# Substitutions in a nanobody against CcmA

The target was CcmA from Leptospiraceae, an integral membrane protein involved in cell shape determination.

Target sequence: MAAKESRRRGEATVFASGSAFKGNLQFARPLKIQGKYEGEIKGTDALEIGPQAKIQAHIEATHVVVFGHVTGNVVATEKVELRQGATLIGNIRAPKLEIDDGVIFEGQCEMKQNAQLEKAS

Starting nanobody, numbered sequentially along the chain: QVQLVESGGGSVQAGGSLRLSCAASGKTSSIKAMGWFRQAPGKEREGVAALHVREGFTYYADSVKGRFTVSLDNAKNTVYLQMNSLKPEDTALYYCAAAGPNPYNPLKPELYDYWGQGTQVTVSA

Here is the predicted structure of the unmutated complex.
């Protein structure tokens, strides 16, 4: 029996076009989603949303690059990029935001971490 | 595992103010969003105002923007709804709700796991 080849280090996980998942996803290595996802996506590395992807999720990552359609909030510790063809409906919180021409973005963008919540009167 | 108790409802004349409170108890560390919903007689339950507990994003229905403010006291696990400039069309049973997973649309009642029993708000002309 041939030994199973060791997995390549640093490679991104890819959810291929045509996939559909629902739930709470955690990831610690680069992730690319090219299909449908509904729920929460929380990770400690980069996330790429492919051009055919349709995402309904609250998203947390270090970098988020969007080519496809996202409904939900995006919280990035380093950067959000909305590339040509992207649609994002929701709020963004990130230190840096890049938006290409022709992107559809509906929501608020905060370029800093936590907004102060109103306390009890 | 999470109990929600609303208070602060009542009757007021148009133009008045009310402040609703919702205290959460039980397994509150699992709550990632809290919100206020309302249901008038003959209508579907609708989202009014909500927030994400950790992230602090707030959300308001168009009909209440500028008049209502949602806020959270984390130390007391209590969410508030300050309702100003009340109108007769704000008359409804108001519910507090909480979600374990962060909802991608915080004003969507289907995404909330825990519900209070509601508190009546009545606004007379």
């Amino acid at each position: 029996m041939a030994a199973k080849e060791s997995r390549r280090r640093g490679e991104a996980t890819v959810f291929a076009s045509g996939s559909a998942f629902k739930g709470n996803l955690q990831f610690a290595r680069p992730l690319k989603i090219q299909g449908k996802y509904e729920g929460e996506i929380k990770g400690t590395d980069a996330l790429e949303i492919g051009p055919q992807a349709k995402i309904q999720a609250h998203i947390e990552a270090t970098h988020v690059v969007v080519f496809g359609h996202v409904t939900g909030n995006v919280v990035a510790t380093e950067k959000v990029e909305l590339r040509q063809g992207a649609t994002l409906i929701g709020n963004i919180r990130a230190p840096k935001l890049e938006i290409d021409d022709g992107v559809i973005f509906e929501g608020q963008c905060e370029m800093k971490q936590n907004a102060q919540l109103e306390k009890a009167s | 595992q999470v109990q929600l108790v609303e208070s602060g409802g009542g009757s007021v004349q148009a133009g008045g103010s009310l402040r609703l409170s919702c205290a959460a108890s039980g397994k509150t560390s699992s709550i990632k969003a809290m919100g206020w919903f309302r249901q008038a007689p003959g209508k579907e339950r609708e989202g009014v105002a909500a927030l994400h507990v950790r992230e602090g994003f707030t959300y308001y229905a168009d009909s209440v923007k500028g008049r209502f403010t949602v806020s959270l006291d984390n130390a007391k696990n209590t969410v508030y709804l300050q309702m100003n400039s009340l109108k007769p069309e704000d008359t409804a049973l108001y519910y507090c709700a909480a979600a374990g997973p962060n909802p991608y649309n915080p004003l969507k009642p289907e995404l909330y796991d825990y519900w209070g029993q509601g508190t009546q708000v009545t606004v007379s002309a």

Every structure and binding outcome described here was predicted by computation, not measured.

1. F57N replaced a phenylalanine in the binder's CDR2 that lay against target residues N73, V75, N91 and R93. Compared with the starting design, the variant was predicted to bind far more weakly. It could not be placed reliably on the target, probably because a small polar amide could not cover the strand surface as the ring had.

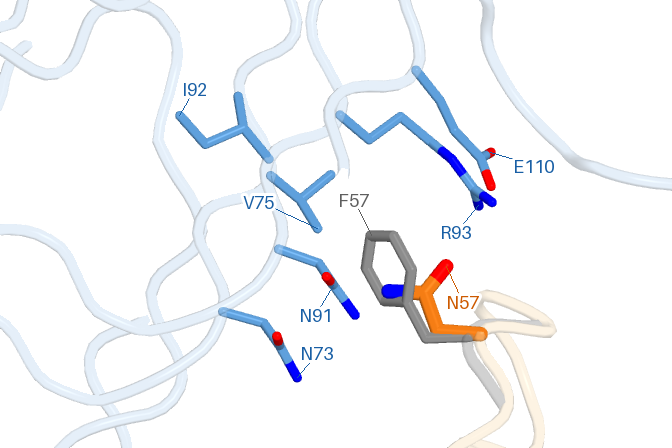
F57N overlaid on the earlier pose near target N73, V75, N91 and R93, with the old side chain gray, the new one orange and target residues blue. Only one of the repeated predictions is pictured each time, with dashes for its possible hydrogen bonds; the text goes by what most predictions agree on, which may be fewer bonds.

2. G56L/F57T enlarged a CDR2 glycine that had no stable target contact and replaced the neighbouring ring over target V75. The thing to know about this pair is that it greatly weakened the predicted interaction. No dependable pose emerged. Loss of the ring was a likely cause, although leucine's effect was not separated.

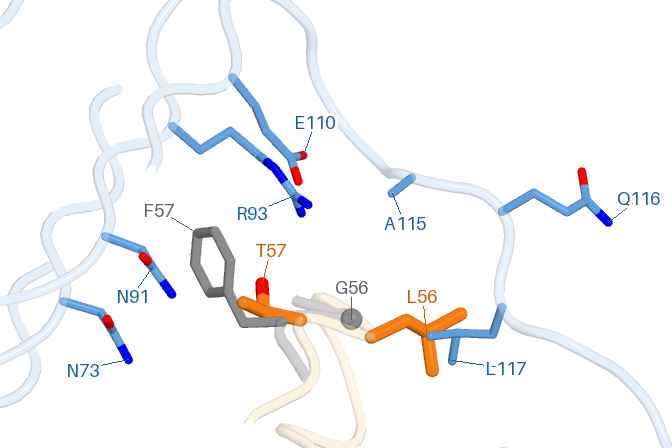
G56L/F57T overlaid on the earlier pose near target N73, N91, R93 and L117.

3. Y59T/N102W/Y104H changed three contacting residues. In CDR2, Y59 had hydrogen-bonded to target N73. In CDR3, N102 had touched target E40 and H58, with a backbone hydrogen bond to E40, while Y104 had rested on target E38, Q56 and A57. For predicted binding, the combination was highly detrimental. The binder's position became uncertain, and no single substitution could be blamed.

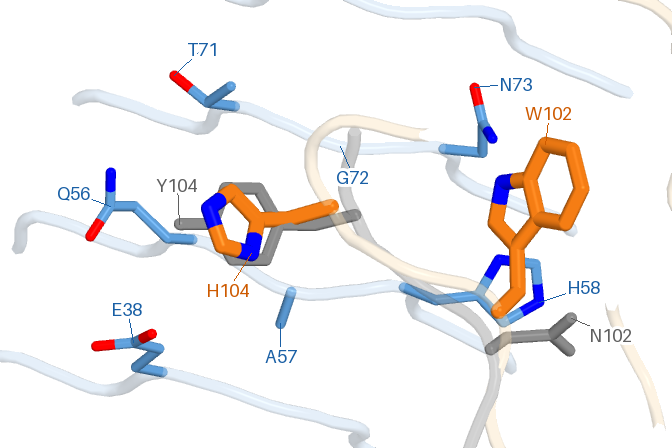
N102W/Y104H overlaid on the earlier pose near target E38, Q56, A57 and H58.

4. H52Y/V53L/G56Y enlarged three CDR2 residues, of which only H52 had a steady contact, a hydrogen bond to target N73. The result was likely a poorer binder than the starting design. Its contacts could not be assigned with confidence, but the added bulk may have crowded the loop.

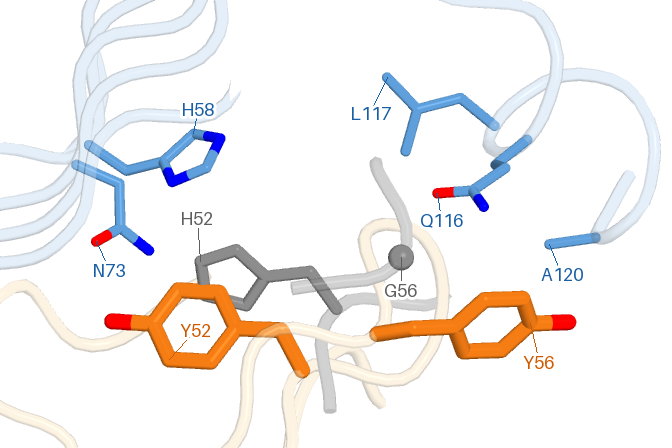
H52Y/G56Y with target H58, N73, Q116 and L117.

5. G56V/F57Q put valine at the binder's noncontacting glycine and glutamine in place of the ring that met target V75 and its neighbours. Against the target, this form was predicted to perform far worse than the starting design. It had no reliable pose, suggesting that a longer polar side chain was no substitute for the ring either, though valine may have contributed.

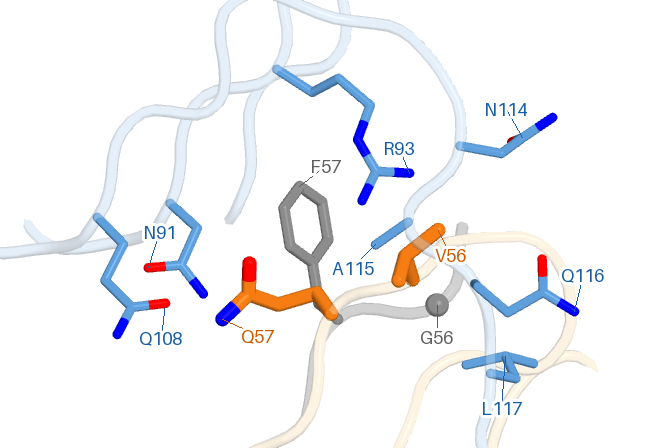
G56V/F57Q overlaid on the earlier pose near target N91, R93, Q108 and L117.

6. R54K/G56I/N102V altered the CDR2 arginine that formed a salt bridge with target E60, the noncontacting G56, and the asparagine beside target E40 and H58. Set against the starting design, the variant was expected to bind more weakly. No clear binding arrangement was found. Lysine kept the charge, so the two branched hydrophobic residues were plausible causes, but neither was tested alone.

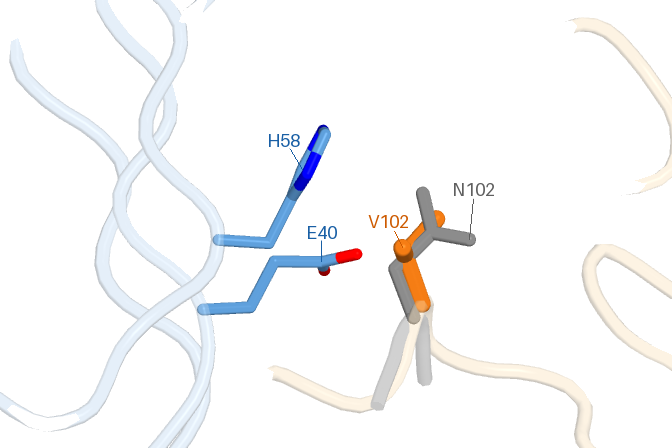
N102V with target E40 and H58.

7. R54Y/Y104F removed the binder's charge opposite target E60 and the hydroxyl from its ring on target E38, Q56 and A57. The point about this pair is that it sharply weakened the modelled interaction. With no trustworthy pose, the effects of a new ring at 54 and a missing hydroxyl at 104 could not be distinguished.

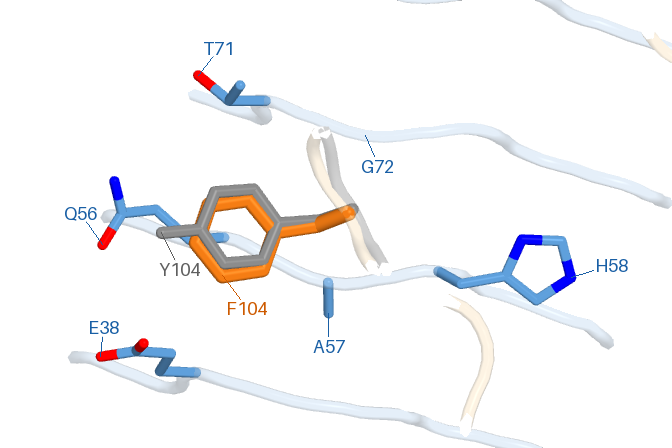
Y104F overlaid on the earlier pose near target E38, Q56 and A57.

8. E55K/F57N/P101G reversed the charge of E55, which had hydrogen-bonded to target H58 and made a backbone hydrogen bond with target R93. It also removed the ring over target V75 and a CDR3 proline that grazed target N24 and E40. For computed binding, the set was severely detrimental. The binder had no well-defined placement, as with F57N alone, so little could be learned about the other substitutions.

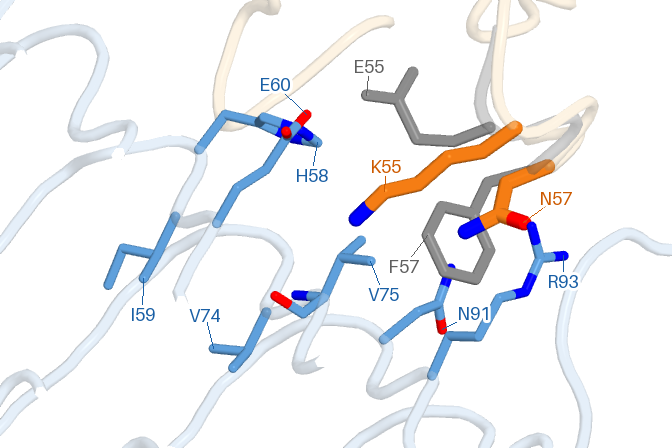
E55K/F57N overlaid on the earlier pose near target H58, E60, V75 and R93.

9. S29D/R54G/F57W changed a CDR1 serine with no steady contact, removed the salt bridge to target E60, and enlarged the ring on target N73, V75, N91 and R93. This was likely a better binder than the starting design, and it became the best design so far. The pose shifted. W57 kept the old ring's partners, added target I92 and E110, and hydrogen-bonded to E110. G54 only brushed target R93 and L117, and D29 made no lasting contact. The broad indole and its NH donor offered a plausible explanation, though the three substitutions were not separated.

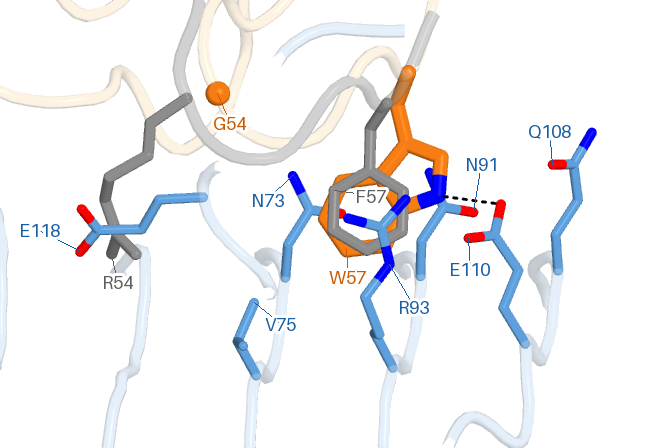
R54G/F57W with target N73, V75, N91, R93 and E110.

10. P101K replaced the CDR3 proline, which in the shifted pose rested on target N24. Against the target, this form was predicted to perform about on a par with the best design so far, and it was not kept. Lysine touched both N24 and E40 of the target but formed no salt bridge, and the extra contact apparently added little.

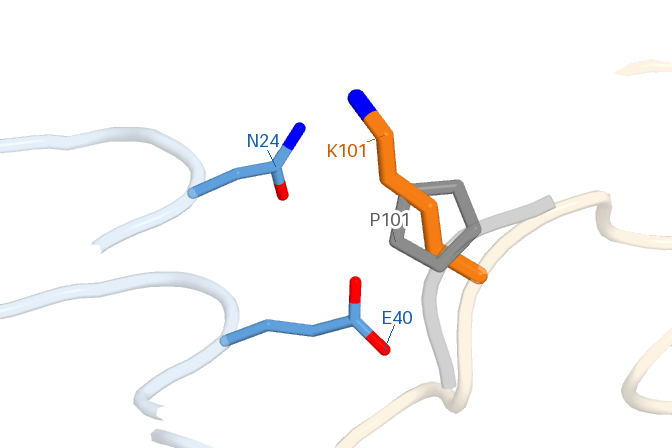
P101K with target N24 and E40.

11. P101K/L111Q combined the same replacement beside target N24 with a change to a CDR3 leucine that had no stable target contact. Compared with the best design so far, the variant was predicted to bind more tightly, and both substitutions were carried forward. K101 lay against target E40, and binder N102 gained a hydrogen bond to that glutamate. Since P101K alone had been neutral, L111Q made the difference here. Q111 had no steady contact either, so it may have acted through the loop's shape.

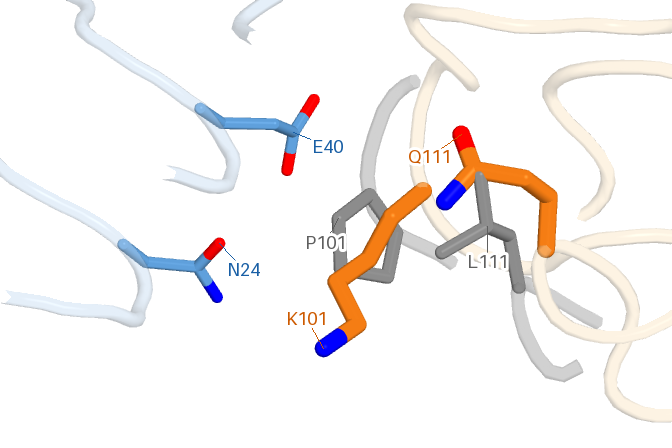
P101K/L111Q with target N24 and E40.

12. W57S removed the indole that spanned target N73, V75, N91, I92, R93 and E110. The thing to know about W57S is that it greatly weakened the predicted interaction relative to candidate 11. No credible pose remained. Like F57N, this single substitution suggested that the patch needed a broad ring, which a small polar residue could not replace.

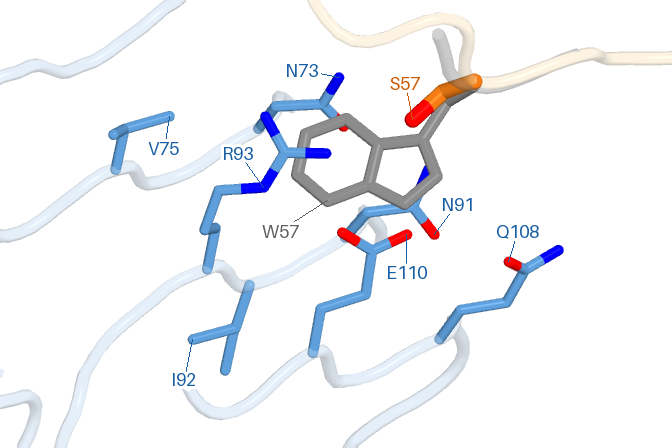
W57S overlaid on the earlier pose near target N73, V75, I92, R93 and E110.

13. N102K replaced the asparagine that touched target H58 and held target E40 through both backbone and side-chain hydrogen bonds. For predicted binding, it was strongly detrimental. Lysine kept the backbone bond and the H58 contact but lost the other bond. Binder E55 also lost its hydrogen bond to target H58, and W57 its contact with target I92. A short amide's fit apparently mattered more than a positive charge near the glutamate.

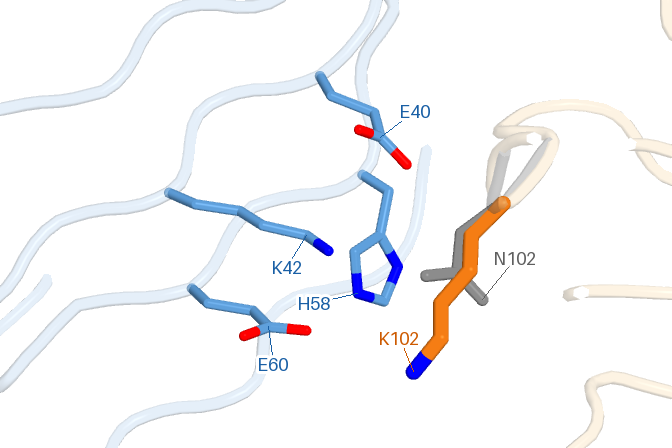
N102K with target E40, K42, H58 and E60.

14. Y59R/N102Q replaced the tyrosine that by now hydrogen-bonded to target N73 and N91, and lengthened the amide bonded to target E40. The result was likely a far poorer binder than the best design so far. Its placement was unresolved. Both new residues could form hydrogen bonds, so altered reach or shape at either position may have been responsible.

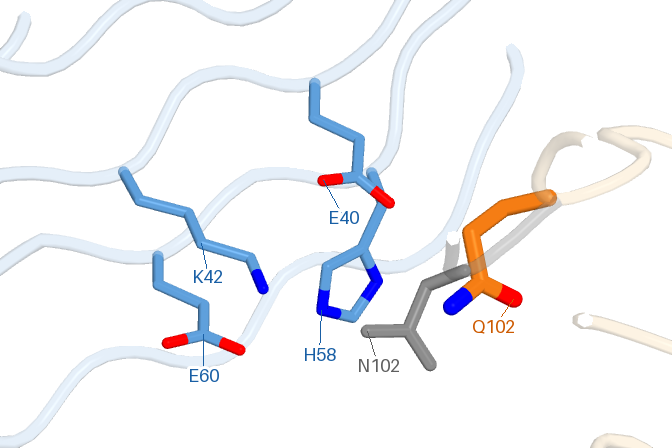
N102Q with target E40, K42, H58 and E60.

15. N102Y put an aromatic ring in place of the amide at target E40 and H58. Against the target, this form was predicted to perform worse than the best design so far. Like lysine, tyrosine retained the backbone bond and the H58 contact without the additional bond to E40, again suggesting that asparagine suited this polar site better.

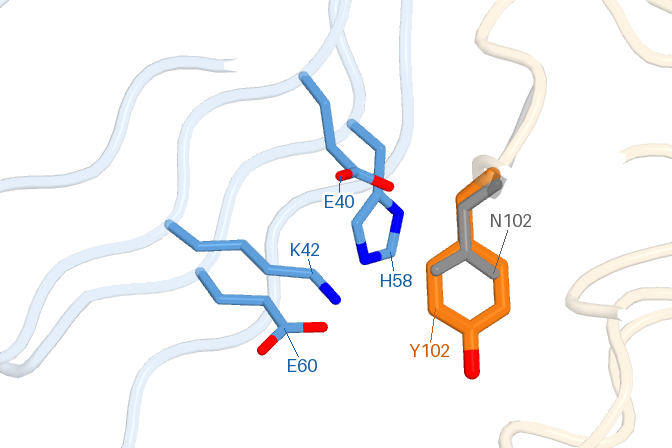
N102Y with target E40, K42, H58 and E60.

16. Y104K replaced the tyrosine that hydrogen-bonded to target E38 and lay across E38, Q56, A57 and T71. Next to the best design so far, the variant was expected to bind far more weakly. It yielded no reliable pose. A charge complementary to target E38 seemingly could not make up for the flat ring and its hydroxyl.

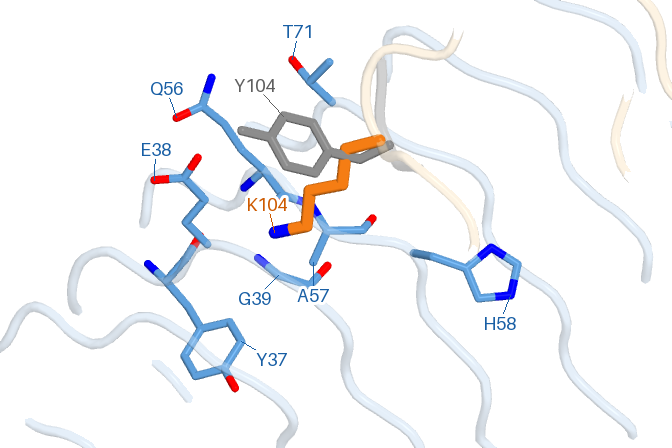
Y104K overlaid on the earlier pose near target E38, Q56, A57 and T71.

17. K101P restored proline in place of the lysine against target E40, leaving binder Q111 intact. The point about this reversal is that it weakened the modelled interaction, so lysine stayed. Proline only skimmed target N24 and E40, and binder N102 lost its additional hydrogen bond to E40. Taken with candidates 10 and 11, this suggested that K101 and Q111 worked together.

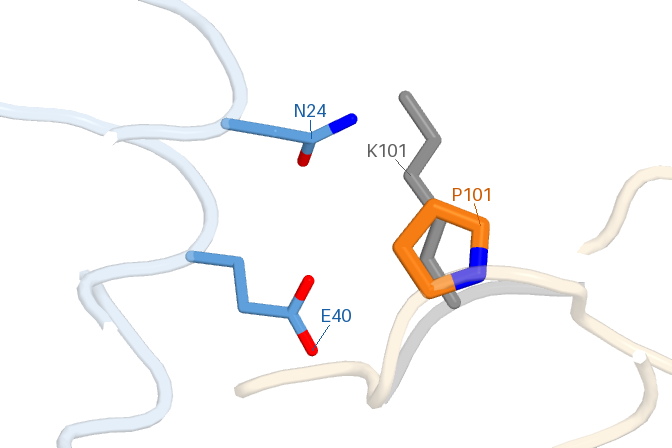
K101P with target N24 and E40.

18. H52D replaced the CDR2 histidine that hydrogen-bonded to target N73 with a shorter, acidic residue. For predicted binding, it was beneficial, and it was kept. D52 itself made only glancing contact with N73. Binder E55 gained a salt bridge with target R93 and lost its hydrogen bond to target H58, while binder N102 traded its additional bond to target E40 for one to target K42. The benefit probably came from these rearranged contacts.

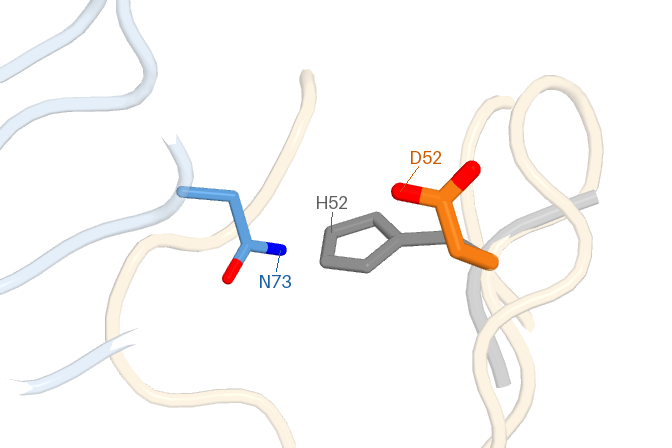
H52D with target N73.

The best design overall was candidate 18, which carried S29D/H52D/R54G/F57W/P101K/L111Q. It was predicted to bind far better than the starting design, with moderate confidence in its modelled interface.

Final sequence: QVQLVESGGGSVQAGGSLRLSCAASGKTDSIKAMGWFRQAPGKEREGVAALDVGEGWTYYADSVKGRFTVSLDNAKNTVYLQMNSLKPEDTALYYCAAAGKNPYNPLKPEQYDYWGQGTQVTVSA

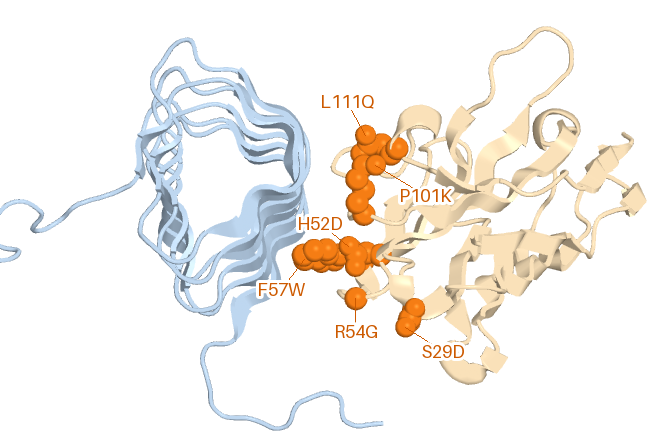
The final complex, with the target pale blue, the binder pale orange and side chains that differ from the start shown as orange spheres.

The predictions favored two aromatic anchors on the target's strands. At binder position 57, tryptophan covered the patch around target V75, N91, I92 and R93 and hydrogen-bonded to E110. At 104, tyrosine lay over target E38, Q56 and A57 and hydrogen-bonded to E38.

Around these anchors, they favored well-fitted polar groups in the binder: asparagine at 102 for target E40, K42 and H58, lysine at 101 when paired with glutamine at 111, and aspartate over histidine at 52. Binder E55 paired with target R93, and Y59 with target N73 and N91, although neither position was varied alone. The original salt bridge to target E60 was dispensable in the shifted pose. Two like-charge pairs remained, binder K32 near target K42 and binder E55 near target E60, and their cost was unknown.

The predictions argued against nonaromatic polar residues at 57, longer or bulkier residues at 102, and lysine at 102 or 104 despite the nearby target glutamates. Larger residues at 56 appeared only in candidates predicted to bind more weakly, but always alongside other substitutions, so the case for keeping that glycine was less certain.